# Fitting an antibody to a Uma2 family endonuclease

A phenylalanine on one strand of the target sits among three side chains of the starting antibody's heavy chain. The target is a Uma2 family endonuclease from a Candidatus Competibacteraceae bacterium, possibly just one domain of it, and the binder is an antibody Fv.

Target: MDLPCKAPKLITEVLNSTFFCKDRLKKRLAYQQIGSLEEYMRVAQEIRHVEIYRRTEDWQVSIHISGQVELRSVQFCLDIDELYTNID

Starting design: VH: EVQLVESGGGLVQPGGSLRLSCAASGFTSSAILMHWVRQAPGKGLEWVASIFTLFGLISYADSVKGRFTISADTSKNTAYLQMNSLRAEDTAVYYCARRPDYTSSGSGSRNYLAYWGQGTLVTVSS VL: DIQMTQSPSSLSASVGDRVTITCRASQSIGNNLAWYQQKPGKAPKLLIYSASTLQSGVPSRFSGSRSGTDFTLTISSLQPEDFATYYCQQFLLRLLRLTFGQGTKVEIK

Folding the sequences together gives this model.
């Protein structure tokens, strides 16, 4: 995470294969307290799995394993199939 | 209109330093996915470094790792290449290149370098 | 790293000839391959992306195809403006690593 920002609009977390469940809720709830944050994204390294949480959707999770998804806070379209090329 | 403009090239002695800039305009995304590519005189294209601010990822070719540092300023839509400990084999035209903004077409877009700057010449010579 | 082996390194051809250039990836890259044309003193120009999709404004005599890790650029009837150097390029977004083939110079016979 190389964003030099005290008021981030987007936080991206790249996950390793260890115990995601223990940390996921605690970190997510802490990030929701950041007033500037619009989106939070978690990206798995070894399987097709991207989670997107958005302030405008009351921080409900949206899970993506294929196709395209827009990161509205930065106006960037992420192609999940492109992201996970060479894993299948 | 989309433009990429490189600057900062010049003549430098071995062991010296230069900083290249790639200013982008006409892009709507505030995320930067940008590549530096160089071409030595009479030679082919060689990838140098990439930055993807969305994931906080940076990567370097082995030939420059430890000597070059890529960075970006998303507020200025500008990427930089700090080149230290320059060698004669670093002599090249340096291009910045970038994929188009996603326009929501949904065509399964892949990373491809539709936009290139004009290049900036770096000459490393004693 | 994924290596891109491009062949031939050069070829001579006449206007009207069918020209074929190949790239082989050392690992699976799916369809994440692009082809570029470069003329002396100019930046590369995108011809084909996603292995076979023709970029807007590129003549239909250019085509691309894939068989496994083997990729082919074909110029069905070479024109005078097609004498240039051609490069293949792969990029894996997740790893943020990009590789060009060594290039193929197409010269007038």
């Amino acid at each position: 995470m190389d964003l030099p920002c005290k008021a981030p609009k987007l936080i991206t977390e790249v996950l390793n294969s260890t115990f995601f469940c223990k940390d996921r809720l605690k970190k997510r709830l802490a990030y929701q307290q950041i007033g500037s944050l619009e989106e939070y994204m978690r990206v798995a390294q070894e399987i097709r799995h991207v989670e997107i949480y958005r302030r405008t959707e009351d921080w409900q999770v949206s899970i993506h394993i294929s196709g395209q998804v827009e990161l509205r806070s930065v106006q960037f379209c992420l192609d999940i199939d492109e992201l996970y090329t060479n894993i299948d | 209109e989309v433009q990429l403009v490189e600057s900062g090239g010049g003549l430098v002695q071995p062991g010296g330093s230069l900083r290249l800039s790639c200013a982008a305009s006409g892009f709507t995304s505030s995320a930067i996915l940008m590549h530096w590519v160089r071409q030595a005189p009479g030679k082919g294209l060689e990838w140098v470094a990439s930055i993807f601010t969305l994931f906080g990822l940076i990567s370097y070719a082995d030939s420059v790792k430890g000597r070059f540092t890529i960075s970006a300023d998303t507020s200025k839509n500008t990427a930089y290449l700090q080149m230290n400990s320059l060698r004669a084999e670093d002599t090249a035209v340096y291009y910045c290149a970038r994929r188009p903004d996603y326009t929501s077409s949904g065509s399964g877009s892949r990373n491809y370098l539709a936009y290139w700057g004009q290049g900036t010449l770096v000459t490393v010579s004693s | 790293d994924i290596q891109m082996t491009q062949s031939p390194s050069s070829l001579s051809a006449s206007v009207g000839d069918r020209v074929t250039i190949t790239c082989r990836a050392s690992q699976s890259i799916g369809n994440n391959l692009a082809w570029y044309q470069q003329k002396p003193g100019k930046a590369p120009k995108l011809l084909i992306y996603s292995a076979s999709t023709l970029q807007s404004g590129v003549p239909s005599r250019f085509s691309g195809s894939r068989s496994g890790t083997d990729f082919t650029l074909t110029i069905s009837s070479l024109q005078p403006e097609d004498f240039a150097t051609y490069y293949c390029q792969q990029f894996l977004l997740r790893l943020l690593r990009l590789t060009f083939g060594q290039g193929t110079k197409v010269e007038i016979k």

Nothing here is measured in a lab: every structure and every outcome is a computer prediction.

H: and L: mark the binder's heavy and light chains, each numbered sequentially, and residues without a prefix, such as that phenylalanine, F76, are the target's. Each mutant is built on and compared with the template, the best design so far.

## E82 and the heavy-chain loops

Assume H:N111D and L:F91S are introduced. H:N111, in CDR-H3, hydrogen-bonds through its backbone to the helix residue E82, which L:F91 only grazes. Is binding predicted to drop?

Result: Yes, it is predicted to drop, and the template stays. L:S91 makes no lasting contact, while H:D111 puts a negative charge against E82. Repulsion is a likely cause, though losing the phenylalanine may also matter.

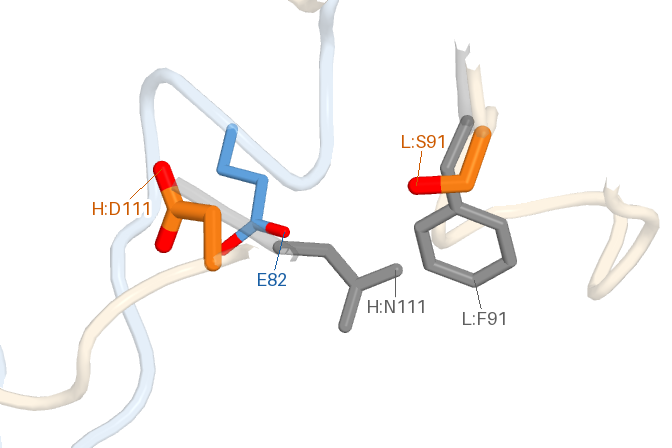
H:N111D and L:F91S near E82, with old side chains gray, new ones orange and target residues blue. Dashes in these pictures mark polar contacts in a single prediction; the text counts only contacts that most of the models share.

Can I order H:T28S with H:G56R without worrying about losing binding? H:T28 brushes Q75, and H:G56, in CDR-H2, has no regular contact.

Result: Yes, predicted binding holds steady, and the template is unchanged. H:S28 still brushes Q75, and H:R56 only skims M1 and T12. Both seem too peripheral to matter much.

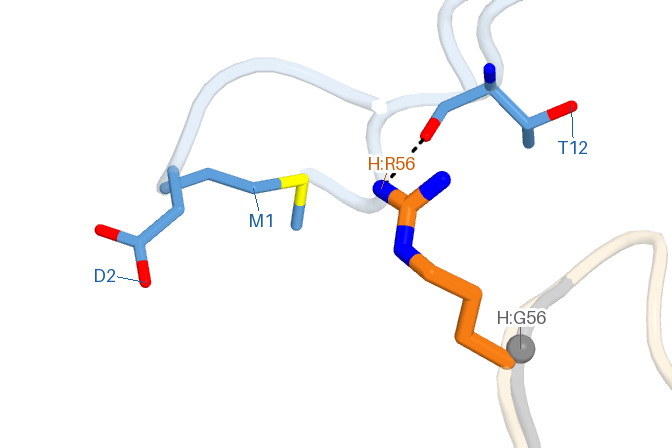
H:G56R near M1, D2 and T12.

If the H:S30W, H:N111H mutant were made, would it lose grip? H:S30, in CDR-H1, shares a backbone hydrogen bond with V74, and H:N111 has its backbone bond to E82.

Result: Yes, its modelled grip loosens, so it is set aside. Both bonds survive, and the new rings rest against V74 and E82, respectively. These contacts do not explain the decline.

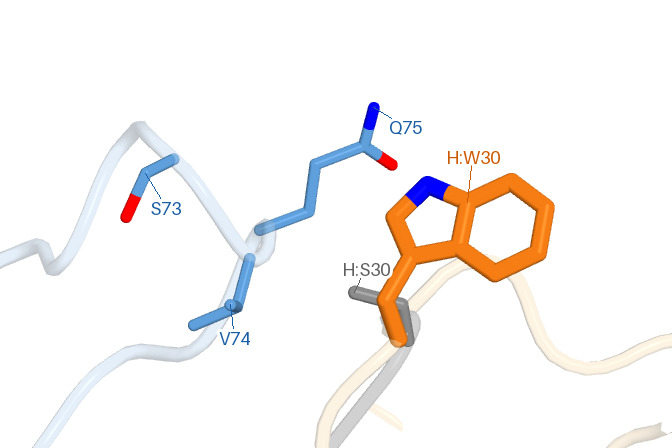
H:S30W beside S73, V74 and Q75.

Does H:A31V with H:R110K leave binding intact? H:A31 lies against V74 and F76, and H:R110 forms a salt bridge with D79.

Result: Yes, and predicted binding improves, making this the new template. H:V31 keeps the same partners, while H:K110 gives up the bridge and just grazes E82. Valine may fill the greasy space by F76 better, but neither substitution is tested alone.

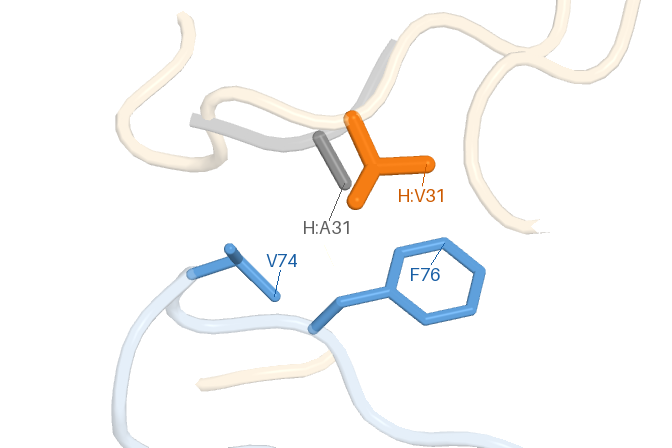
H:A31V against V74 and F76.

Assume H:S30T and H:F55A are introduced. H:S30 has its backbone bond to V74, and H:F55, in CDR-H2, nestles among T12, M41, V43, L78 and L83. Is binding predicted to drop?

Result: Yes, it is predicted to drop sharply, and the template stays. H:T30 keeps the bond, but H:A55 hardly reaches T12 and V14. The likelier cause is that a methyl group cannot cover the hydrophobic patch the ring occupied.

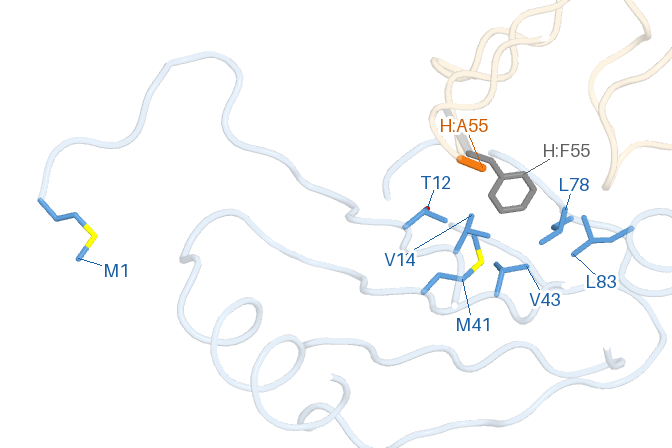
H:F55A among T12, V14, M41, V43, L78 and L83.

## The light-chain loops and the strand around F76

Can I order L:I29T with L:R94F without worrying about losing binding? L:I29 brushes T85, and L:R94, in CDR-L3, leans on L83 and I87.

Result: Yes, predicted binding improves, and both substitutions enter the template. L:T29 settles against T85, and L:F94 spreads across V14, V43, A44, Q45, L83 and Y84. This mostly nonpolar surface probably suits a ring better than a charge, although light-chain hydrogen bonds to T85 and N86 are lost.

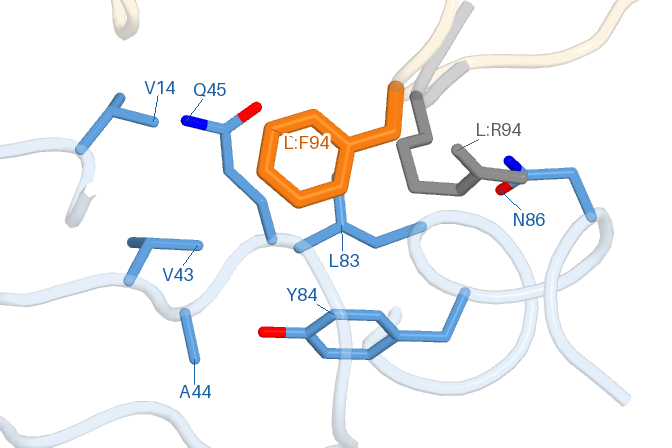
L:R94F among V14, V43, A44, Q45, L83 and Y84.

If the H:L57S, H:Y102G mutant were made, would it lose grip? H:L57 has no lasting contact. In this template H:Y102, in CDR-H3, hydrogen-bonds to E70 and lies along Q75, F76 and C77.

Result: No, its modelled grip tightens, and it becomes the template. H:S57 stays clear of the target, and H:G102 only grazes C77. Meanwhile H:L54 reaches L78, and L:Q27 hydrogen-bonds to N86. Removing the ring may let the binder settle differently, but the contacts offer no firm explanation.

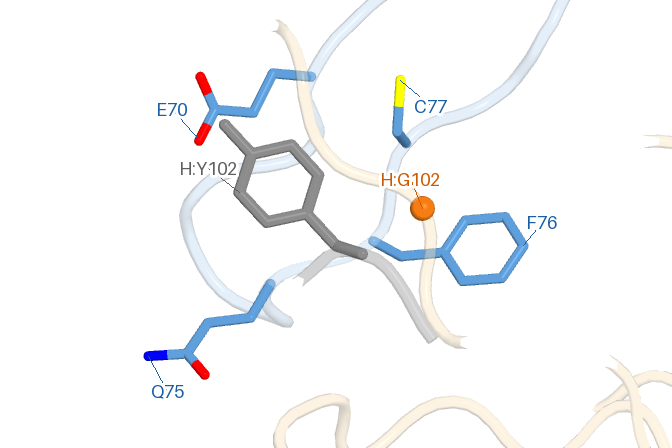
H:Y102G beside E70, Q75, F76 and C77.

Does H:S29T with H:G106N leave binding intact? H:S29, in CDR-H1, hydrogen-bonds to the backbone of V74 and Q75, while H:G106 has no regular partner.

Result: Yes, predicted binding is essentially untouched, and the template stands. H:T29 keeps the V74 bond and trades the other for contact with F76, and H:N106 skims Q68. The retained hydroxyl probably lets threonine stand in for serine.

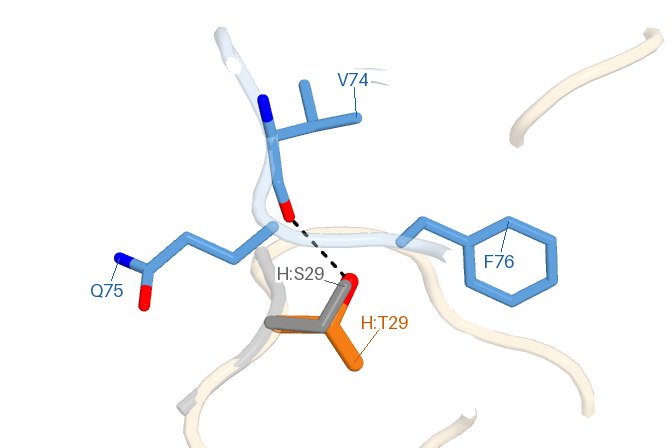
H:S29T beside V74, Q75 and F76.

Assume H:F52Y and H:G102K are introduced. H:F52, in CDR-H2, rests on F76, and H:G102 grazes C77. Is binding predicted to drop?

Result: Yes, a large drop is predicted, so neither is kept. H:Y52 still meets F76, and H:K102 contacts C77 and forms a salt bridge with E70, while the L:Q27 bond to N86 disappears. Bulk at H:102 may be unwelcome, consistent with the earlier gain on removing tyrosine, but the new hydroxyl at H:52 could also be responsible.

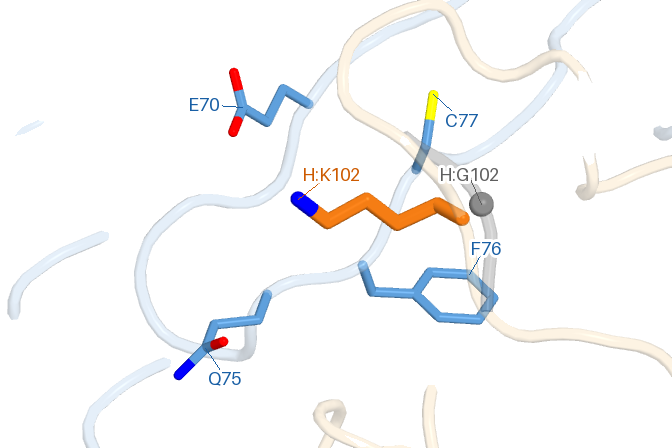
H:G102K beside E70, Q75, F76 and C77.

Can I order H:T28S with H:T103N without worrying about losing binding? H:T28 brushes Q75, and H:T103, in CDR-H3, brushes Q68 and C77.

Result: Yes, binding is expected to hold steady, and the template remains. H:S28 stays near Q75, and H:N103 skims E70 and C77. Small polar residues appear interchangeable at these edges.

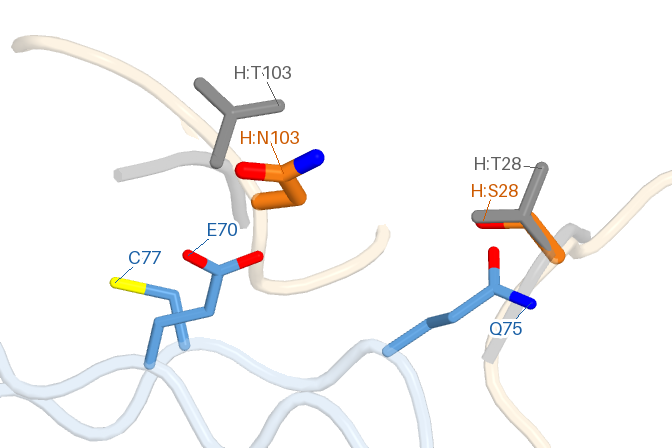
H:T103N and H:T28S near E70, Q75 and C77.

If the H:S104T, L:S28E mutant were made, would it lose grip? H:S104 lightly touches Q68 and C77, and L:S28 does the same to N86.

Result: No, its modelled grip stays about the same, and it is not adopted. H:T104 grazes E70 and C77, and L:E28 remains at the fringe of N86. H:S109 gains a hydrogen bond to Q68 as H:R99 loses its salt bridge with E82, changes that may offset each other.

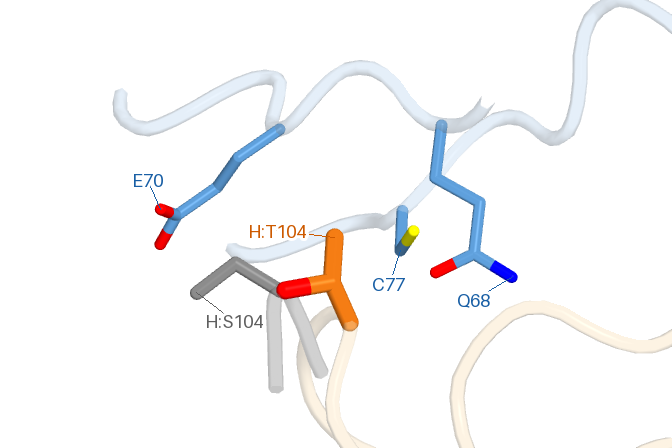
H:S104T near Q68, E70 and C77.

## The hydrophobic patch and its rim

Does H:L54P with L:F94R leave binding intact? H:L54 lies among M41, L71, F76 and L78, with a backbone bond to T12. L:F94 covers the surface from V14 and V43 to L83, Y84 and I87.

Result: No, predicted binding is severely impaired, and the template stays. H:P54 keeps the T12 bond but none of the packing. L:R94 hydrogen-bonds to N86 and the Q45 backbone, yet leaves V14, V43 and A44. Polar bonds seem a poor exchange for hydrophobic cover, though the loss cannot be divided between the substitutions.

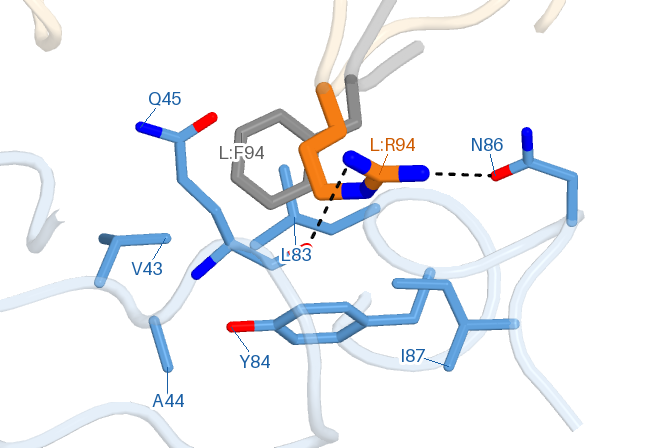
L:F94R among V43, A44, Q45, L83, Y84, N86 and I87.

Assume H:T28S and H:N111F are introduced. H:T28 brushes Q75, and H:N111 by now only grazes E82. Is binding predicted to drop?

Result: No, it is predicted to stay level, and the template is retained. H:S28 behaves as before, and H:F111 rests against E82. Size alone therefore seems no obstacle at H:111, which casts some suspicion on H:S30W in the earlier histidine mutant.

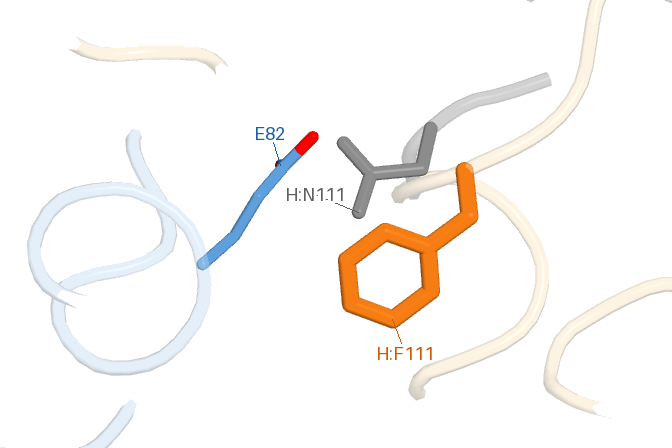
H:N111F beside E82.

Can I order L:L93R with L:F94G without worrying about losing binding? L:L93 sits against E82 and L83, next to L:F94 on its broad patch.

Result: No, predicted binding falls steeply, and the mutant is dropped. L:R93 shifts to I87 and forms no salt bridge with E82, while L:G94 offers only a backbone bond to T85. Uncovering L83 and its hydrophobic neighbors is the probable cost.

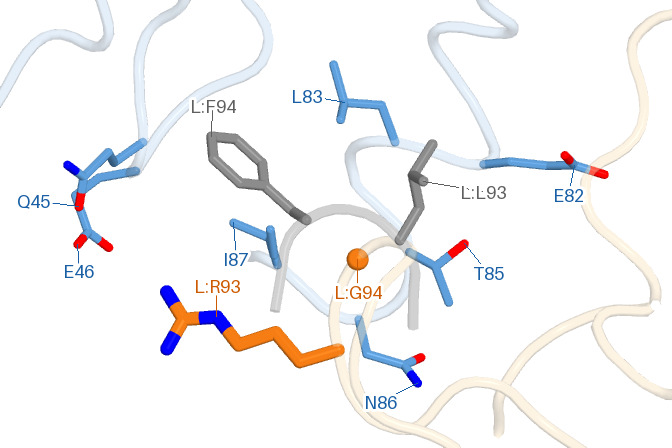
L:F94G and L:L93R near Q45, E82, L83, T85, N86 and I87.

If the H:S29L, L:N32Q mutant were made, would it lose grip? H:S29 bonds to the backbone of V74 and Q75, and L:N32, in CDR-L1, brushes T85.

Result: Yes, its modelled grip loosens, and the template stands. L:Q32 contacts E82 and hydrogen-bonds to T85, but H:L29 drifts out of contact. The H:S30 bond to V74 and the H:R99 salt bridge also vanish. Lacking the hydroxyl that serine and threonine share, leucine probably cannot anchor CDR-H1.

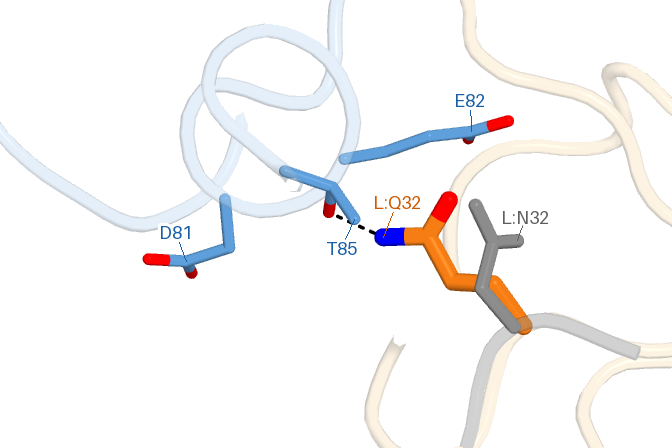
L:N32Q near D81, E82 and T85.

## What the target asks of a binder

The best design carries H:A31V, H:L57S, H:Y102G, H:R110K, L:I29T and L:R94F. Its predicted binding is far better than the starting design's, though the modelled interface is only moderately certain.

Final design: VH: EVQLVESGGGLVQPGGSLRLSCAASGFTSSVILMHWVRQAPGKGLEWVASIFTLFGSISYADSVKGRFTISADTSKNTAYLQMNSLRAEDTAVYYCARRPDGTSSGSGSKNYLAYWGQGTLVTVSS VL: DIQMTQSPSSLSASVGDRVTITCRASQSTGNNLAWYQQKPGKAPKLLIYSASTLQSGVPSRFSGSRSGTDFTLTISSLQPEDFATYYCQQFLLFLLRLTFGQGTKVEIK

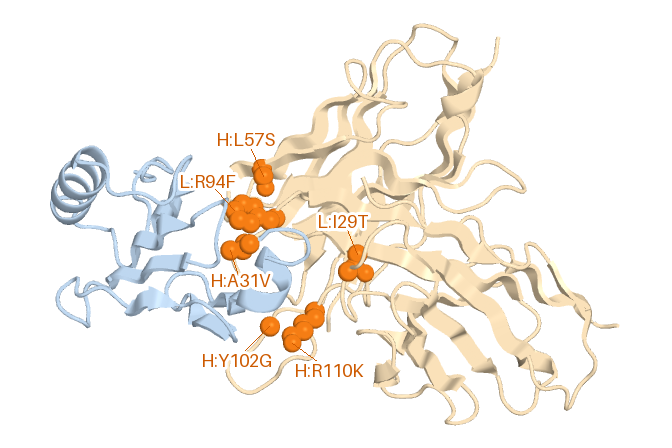
The whole final complex, with the target pale blue, the binder pale orange and side chains that differ from the start as orange spheres.

Because substitutions come in pairs, preferences at single positions remain inferences. The predictions chiefly favor hydrophobic cover: phenylalanine at H:55 and L:94 over V14, V43 and L83, leucine at H:54 among M41, L71, F76 and L78, and leucine at L:93 against L83. Around F76 they favor valine at H:31 and phenylalanine at H:52, with a small hydroxyl-bearing residue at H:29 to bond to the V74 backbone.

The best model also pairs H:R99 with E82 and L:Q27 with N86, and leaves glycine at H:102. Edge positions such as H:28, H:103 and H:104 tolerate small polar swaps without a predicted gain. The predictions argue against shrinking or charging the central hydrophobic residues, placing an acid beside E82, and adding bulk at H:30 or H:102. An extra salt bridge or hydrogen bond is not by itself a sign of a better design.